The starting design was a 63-residue minibinder that laid two helices against a PadR-like family transcriptional regulator from Natrinema. Nothing was measured in a laboratory: every structure and every effect came from a computed prediction of the interface.

Target sequence, possibly one domain of the protein: MTAPDDRSAASWVDLSAFQRDCLEVVARRERDDDPCDERGILRAFERSPRSVTRARLDPTLHVLVDHGLLEKRRLEALRYEYPLTDDGRALLSRRVDRLADACGLELPASGTTDDAPAARDREGERERT

Starting binder: SIYKSLSEEEQILLIEEFEKIFSEMYKIMNIAIEYLDDDDPDLQELERIFNEFYDIYDRIFEA

In silico complex, binder last:
């Protein structure tokens, strides 16, 4: 058993393509300060090539909650929202880091804005926002 | 709506019973998705029926 991520409920490879799409939609809505309720998530899919109905979305959200990647939070009777958990955010962050590495991209953690003079070390490189 | 004509106790009971039904529908759909292709006609029909159930539910609650 390795120390990192050994107690995770799920790993990226265990998720279906639609489960991954749902996590991305929820993450995008959180970034934009939009509600992560069922209706909002459905609307986000209306602009994608994948047609999504409530009968497919709701069971998938339930599985992601069972995996501990989303939380189910009651807003009122039979109305819920599904924000990311800390585990869900960590899973997405690890995937972003792995893709960035595979593509040879440097993410902000090592980024140097070269606002400073070029007198610094010669390994200067760039940072993107 | 029919829901609004109910007492508060009847409203709570109705919501609880619908939550039980939805829980079972999620189990059925998740099993079906595991064994059937997305374009399987039986899966598509199951999805259609469940969506019609959601539509009726929305009308009962005026949500």
């Amino acid at each position: 058993m390795t120390a990192p991520d050994d107690r995770s409920a799920a790993s990226w490879v265990d998720l279906s393509a639609f489960q991954r799409d749902c996590l991305e939609v929820v993450a995008r809505r959180e970034r934009d300060d939009d509600p992560c309720d069922e209706r909002g998530i459905l609307r986000a899919f209306e602009r994608s090539p994948r047609s999504v109905t409530r009968a497919r979305l709701d069971p998938t959200l339930h599985v992601l909650v069972d995996h501990g990647l989303l939380e189910k939070r009651r807003l009122e009777a039979l109305r819920y929202e599904y924000p990311l958990t800390d585990d869900g955010r960590a899973l997405l962050s690890r995937r972003v880091d792995r893709l960035a590495d595979a593509c040879g991209l440097e993410l902000p953690a090592s980024g140097t804005t070269d606002d400073a003079p070029a007198a610094r070390d010669r390994e200067g490189e760039r940072e993107r926002t | 709506s029919i829901y609004k004509s109910l007492s508060e106790e009847e409203q709570i009971l109705l919501i609880e019973e619908f939550e039980k039904i939805f829980s079972e529908m999620y189990k059925i759909m998740n099993i079906a998705i595991e064994y059937l292709d997305d374009d399987d006609p039986d899966l598509q029909e199951l999805e259609r029926i469940f969506n019609e159930f959601y539509d009726i539910y929305d009308r009962i609650f005026e949500a």

The binder spanned two patches of the target. One was a largely helical stretch from T53 to H62, with R50 nearby; it was met by the binder's Y26, M29, N30 and I33 in helix 1, D38 in the connecting loop, and E47, N51, Y54 and D58 in helix 2. The other was the target's loop residue L78 and the adjoining strand, met by the binder's I15, E19, Y57 and F61. Each round mutated the baseline, the best binder so far.

## Round 1: I33D and Y54Q

The binder's I33 rested against the target's R56, while its Y54 lay on the target's R54 and A55 and hydrogen-bonded to the target's D58. With I33D and Y54Q, predicted affinity fell steeply. No reliable pose emerged. Both mutations removed nonpolar surface, a plausible cause, though their effects could not be separated.

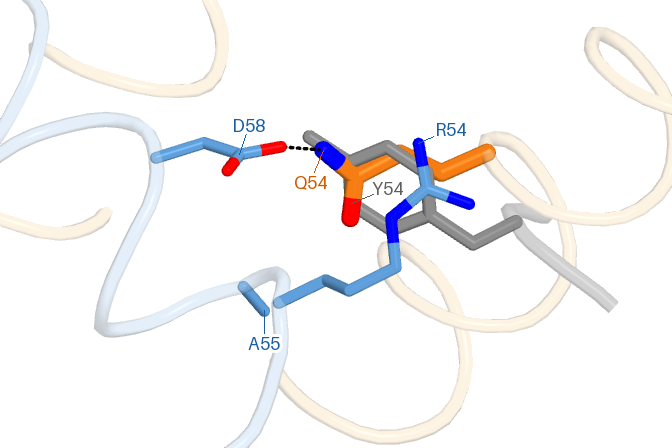
Y54Q beside the target's R54, A55 and D58, with the old side chain gray, the new one orange and target residues blue. Each close-up shows one of several predicted models, with close polar atoms joined by dashes; some don't hold up in repeat predictions, and the text doesn't count them.

## Round 2: E19Q, N30R and F50M

E19Q altered a glutamate that touched the target's L78 and hydrogen-bonded to its Y80. N30R replaced an asparagine that sat on the target's P59 and bonded to its backbone, and F50M changed a ring that only grazed the target's A55. The variant scored far below the baseline and could not be placed with confidence. Arginine may have been too long for the site beside P59, but any of the three could have been responsible.

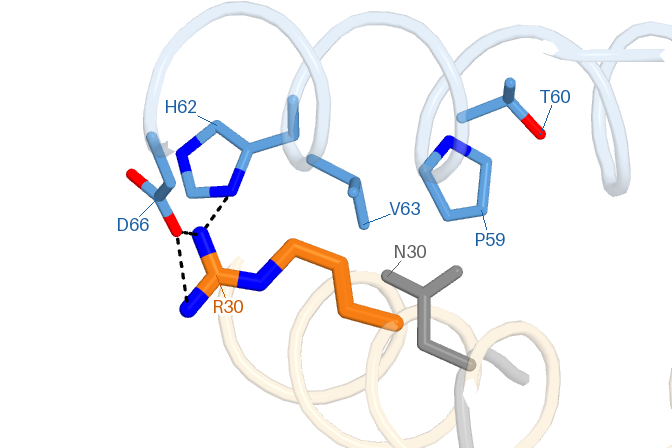
N30R near the target's P59, T60, H62 and V63.

## Round 3: N30F, I33E and F61L

These mutations replaced the binder residues touching the target's P59, R56 and L78, respectively. Together they were predicted to weaken binding greatly, leaving the pose uncertain. Phenylalanine cannot make asparagine's side-chain hydrogen bond, glutamate put charge at a packing position, and leucine offered less surface than a ring; any of these might have contributed.

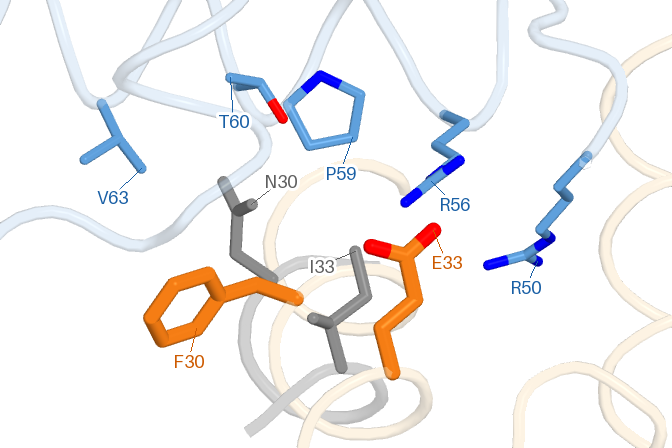
N30F and I33E with the target's R50, R56, P59, T60 and V63.

## Round 4: M29F and Y54W

M29F and Y54W enlarged two binder side chains, one lying on the target's P59 and the other on its R54, A55 and D58. The design underperformed badly in silico, with no dependable binding arrangement. Larger, rigid rings may have crowded the target's helical surface.

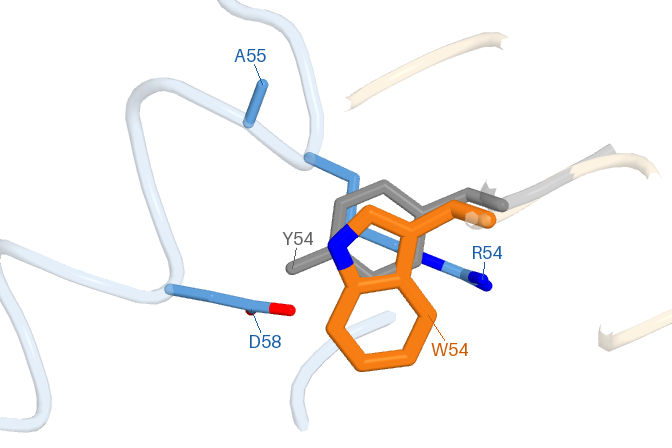
Y54W alongside the target's R54, A55 and D58.

## Round 5: E19W and Y54D

E19W changed the binder's contact with the target's L78 and Y80, and Y54D removed the ring covering the target's R54 and A55. This was expected to be a much weaker binder. The prediction settled on no clear pose. Aspartate near the target's D58 could have been repelled, and the bulky tryptophan may also have interfered.

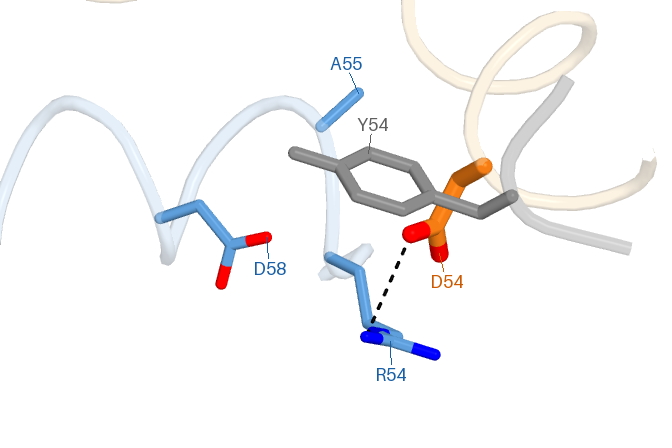
Y54D next to the target's R54, A55 and D58.

## Round 6: D38E and E47H

The binder's D38 formed salt bridges with the target's R50 and R56. Its E47 also paired with and packed against that R56, and hydrogen-bonded to the target's T53. After D38E and E47H, predicted affinity dropped sharply and the placement became unreliable. Lengthening one acid and replacing the other with a mostly neutral ring probably disturbed the charge pairing.

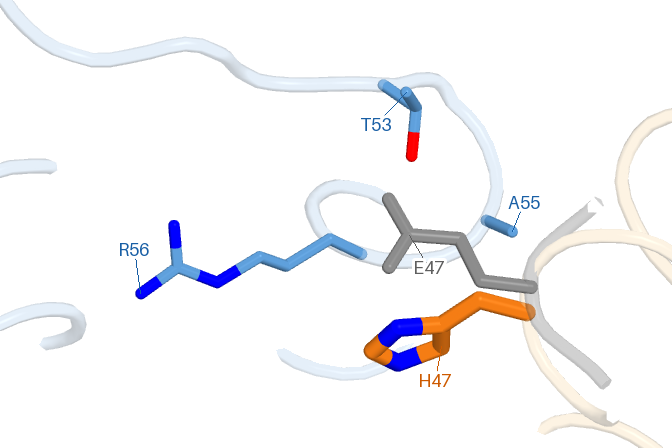
E47H with the target's T53, A55 and R56.

## Round 7: E47R, N51V and F61Y

E47R reversed the charge facing the target's R56. N51V replaced an amide that packed on the target's T53 and A55, bonding to the former and to the latter's backbone, while F61Y added a hydroxyl to the ring on the target's L78. The combination scored well below the baseline, without a trustworthy pose. Repulsion between arginines and lost hydrogen bonds were both reasonable suspects.

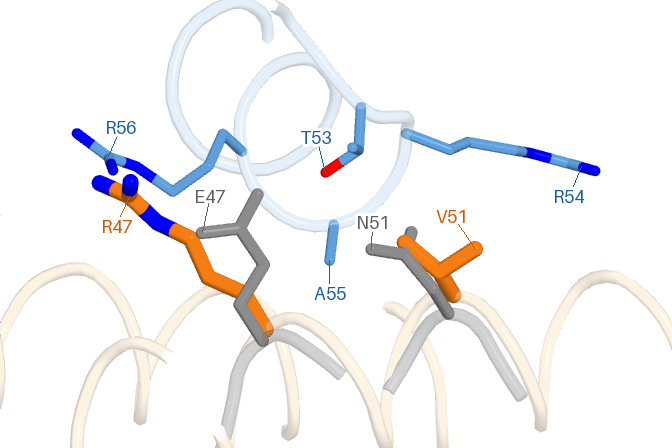
E47R and N51V near the target's T53, R54, A55 and R56, with the variant laid onto the earlier design's pose.

## Round 8: E47D

E47D shortened the binder's partner for the target's T53 and R56 by one methylene, keeping its charge. On its own it was predicted to weaken binding severely. No convincing pose remained to inspect. This baseline may have had too little support elsewhere to absorb a small change in reach.

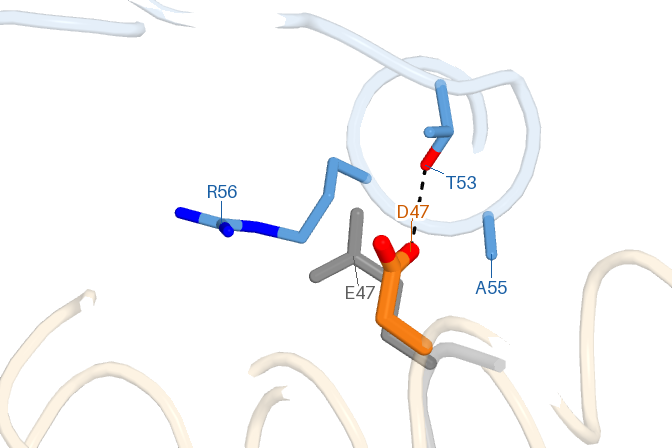
E47D beside the target's T53, A55 and R56.

## Round 9: E19L

E19L put a nonpolar side chain where the binder's glutamate had packed on the target's L78 and bonded to its Y80. The variant underperformed in silico. Leucine only brushed Y80 and kept neither interaction, suggesting that this baseline drew some of its hold on the loop from them.

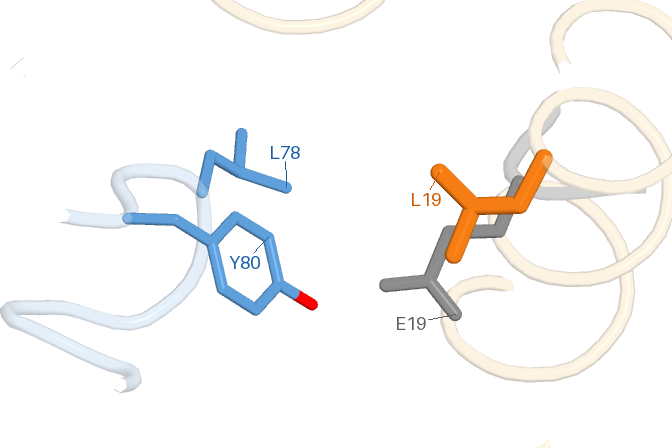
E19L with the target's L78 and Y80.

## Round 10: N51D

The binder's N51 hydrogen-bonded to the target's T53 and A55 backbone and packed against both residues. With N51D, predicted affinity fell. Aspartate still touched T53 but traded both bonds for one to the backbone of the target's R54. An amide can both donate and accept hydrogen bonds, whereas a carboxylate only accepts, which may explain the poorer fit.

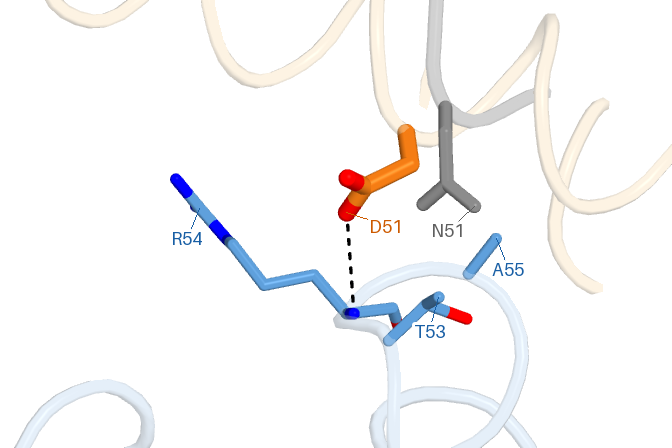
N51D near the target's T53, R54 and A55.

## Round 11: I15E and E62Y

I15E changed a helix 1 residue lying on the target's L78, and E62Y a residue at the end of helix 2 with no steady target contact. The pair outperformed the baseline by a wide margin in silico, and both were kept.

The binder's E15 formed a salt bridge with the target's R74 and packed on its A77 and L78. The new Y62 lay against the target's E76 and R79 and bonded to the A77 backbone. The binder's Y3 also reached A77, and its F18 and F22 reached L78. Enclosing the loop from both helices probably secured this end of the interface, though neither mutation could be credited alone.

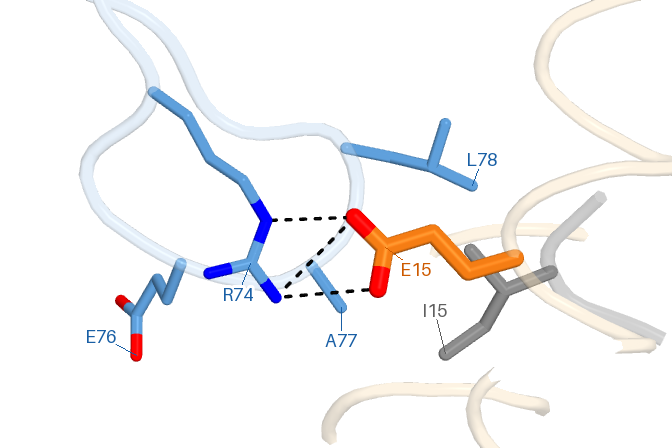
I15E among the target's R74, E76, A77 and L78.

## Round 12: F50L and Y62E

F50L changed a binder residue that just skimmed the target's A55, while Y62E restored glutamate in place of the ring on the target's E76, A77 and R79. Predicted affinity fell a long way. Leucine still skimmed A55, but glutamate found no lasting partner. The binder's E19 and F22 lost the target's L78, although Y3 gained it, and E47 lost its bond to the target's T53. Removing the tyrosine seemed the likelier cause.

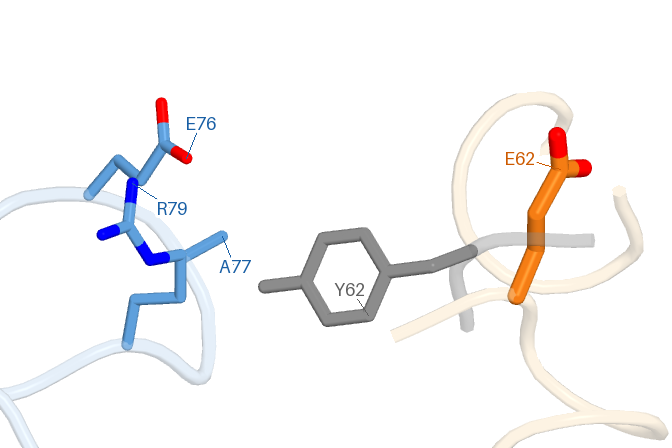
Y62E with the target's E76, A77 and R79.

## Round 13: N30Y and E47H

N30Y replaced the amide bonded to the target's P59 backbone. E47H replaced the acid that, in this baseline, bonded to the target's T53 and packed on its A55 and R56. The variant was expected to be a far weaker binder, and its position was unresolved. The added loop contacts apparently could not offset two rings in place of these polar side chains.

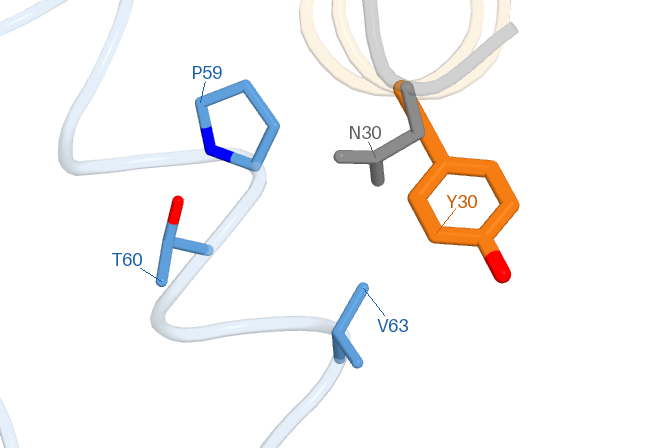
N30Y near the target's P59, T60 and V63.

## Round 14: I33M

I33M exchanged the binder's branched side chain on the target's R56 for a longer, flexible one. It was predicted to strengthen binding and joined the baseline. Methionine kept that contact, and R56 gained a hydrogen bond to the binder's D38 backbone, packing from L43 and a renewed salt bridge with E47. An unbranched neighbor may have let the arginine settle more snugly among them.

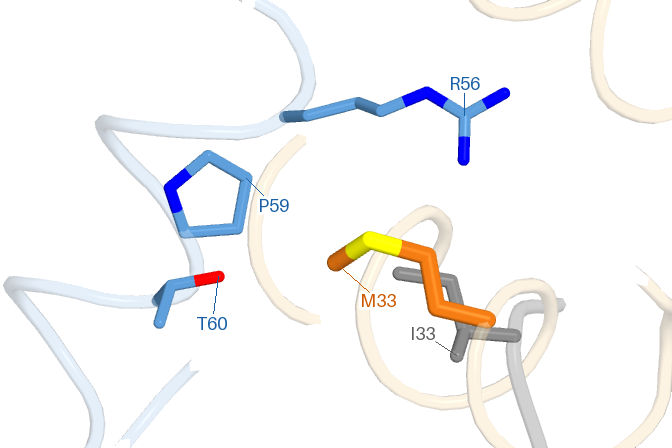
I33M beside the target's R56, P59 and T60.

## Round 15: E47D and R59E

E47D again shortened the acid contacting the target's T53, A55 and R56, now alongside R59E at a binder position with no steady target contact. Predicted affinity was essentially unchanged, and neither was kept. Aspartate retained the T53 hydrogen bond and the R56 salt bridge, while the binder's E59 found no partner. The contrast with round 8 suggested that a better-supported interface tolerated the shorter acid, although R59E might have helped.

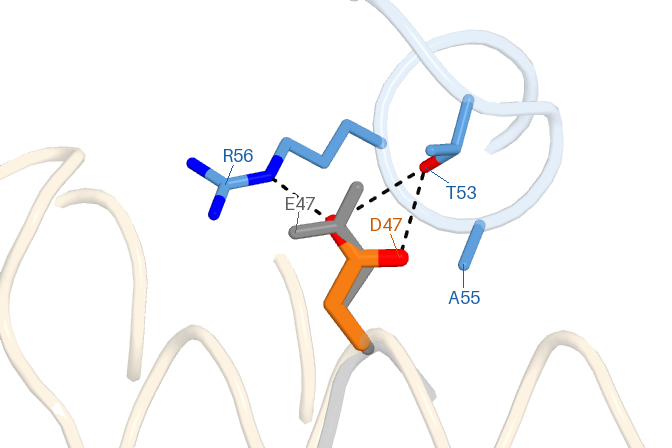
E47D with the target's T53, A55 and R56.

## Round 16: Y62R

The binder's Y62 packed on the target's E76 and R79 and bonded to its A77 backbone. Y62R scored below the baseline. Arginine touched only the target's L78 and made no salt bridge with E76. The binder's E8 and E15 gained polar contacts, but its F18 and E19 lost L78. This single mutation supported the idea that tyrosine helped seat the loop.

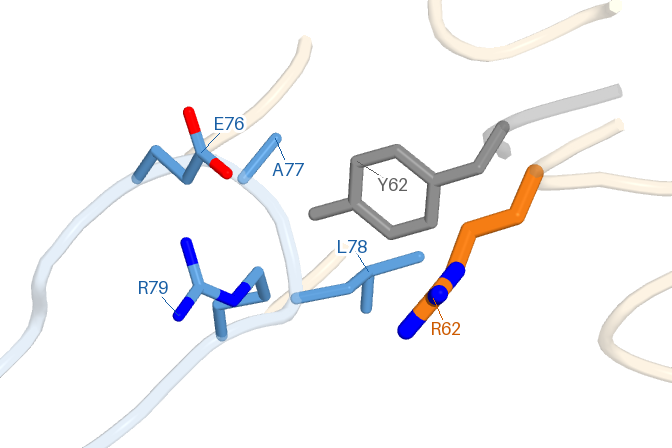
Y62R near the target's E76, A77, L78 and R79.

## Round 17: F61W

F61W enlarged the binder ring resting on the target's A77 and L78. The result was expected to be a weaker binder. Tryptophan made no steady target contact, and the binder's F18, E19 and F22 all lost L78, though Y62 gained it. The larger ring probably did not fit and shifted the binder against the loop.

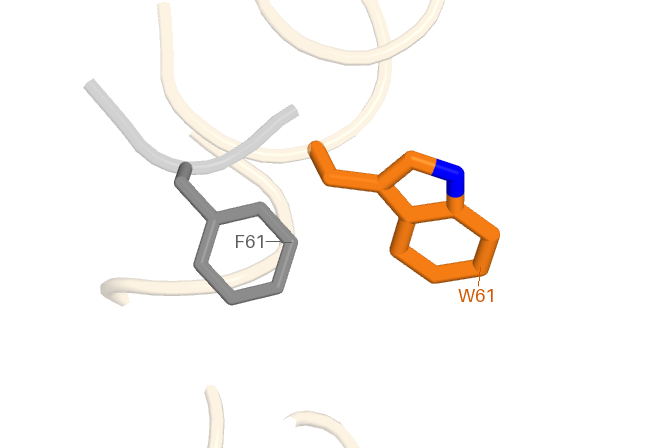
F61W with the old binder laid onto the new pose, where no target residue is close enough to be drawn.

## Round 18: E19V

E19V put a short, branched side chain in place of the binder's contact with the target's L78 and Y80. It scored about level with the baseline and was not adopted. Valine made only glancing contact with either residue. Unlike in round 9, the glutamate was dispensable, perhaps because other residues now held the loop, though valine and leucine were never compared on one baseline.

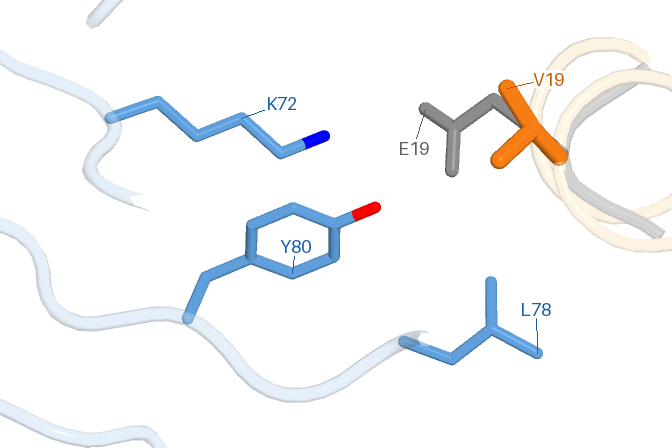
E19V with the target's K72, L78 and Y80.

## Round 19: F22I, Y26N and Y57L

F22I and Y57L trimmed two binder rings on the target's L78, the second of which also bonded to its backbone. Y26N replaced a ring spread over the target's D58, P59 and H62. Predicted affinity rose, and all three were carried forward.

The binder's I22 only brushed the target, L57 still packed on L78, and N26 hydrogen-bonded to the target's D58 while touching P59. The binder's Y54 lost that aspartate and N51 its packing on T53, but M29 and N51 gained packing on the target's A55, and M33 on P59. Smaller side chains may have let the helices settle closer, though no single mutation was isolated.

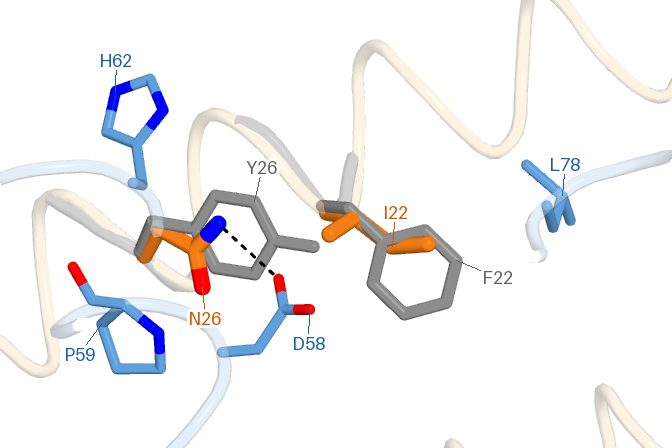
Y26N and F22I with the target's D58, P59, H62 and L78.

## What the predictions favored

The round 19 design was the best overall. It carried I15E, F22I, Y26N, I33M, Y57L and E62Y, scored far above the start, and had a confidently predicted interface.

Final binder: SIYKSLSEEEQILLEEEFEKIISEMNKIMNIAMEYLDDDDPDLQELERIFNEFYDILDRIFYA

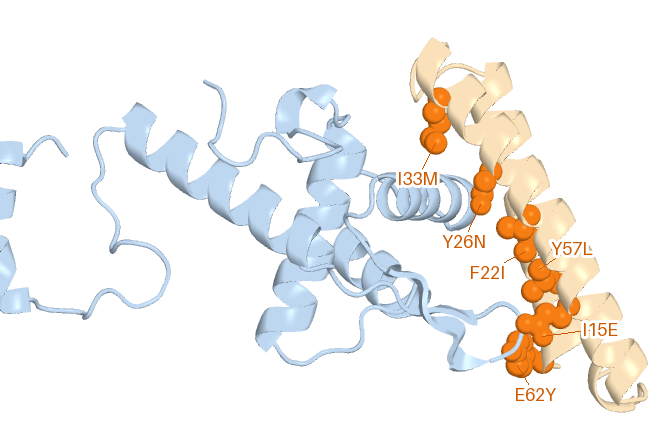
The final complex, with the target pale blue, the binder pale orange and side chains that differ from the start shown as orange spheres.

The predictions favored a binder that held both patches. Around the target's R56, they favored acids at binder positions 38 and 47 and a flexible nonpolar side chain at 33. Along the target's T53 to P59 stretch, the best design placed asparagines at binder positions 26, 30 and 51 for hydrogen bonds, M29 and Y54 for packing, and an aspartate at 58 opposite the target's R54.

At the target's A77 and L78 loop, they favored nonpolar packing from the binder's F18, L57 and F61, flanked by E15 reaching the target's R74 and Y62 lying on its E76 and R79. Binder position 19 appeared more forgiving in that setting.

The clearest things to avoid in the binder were aspartate at 51, tryptophan at 61 and arginine at 62, each predicted to weaken binding on its own. Bulky residues at 30, acids at 33, histidine or arginine at 47 and replacements for Y54 also fared poorly in silico, but only in combination with other mutations.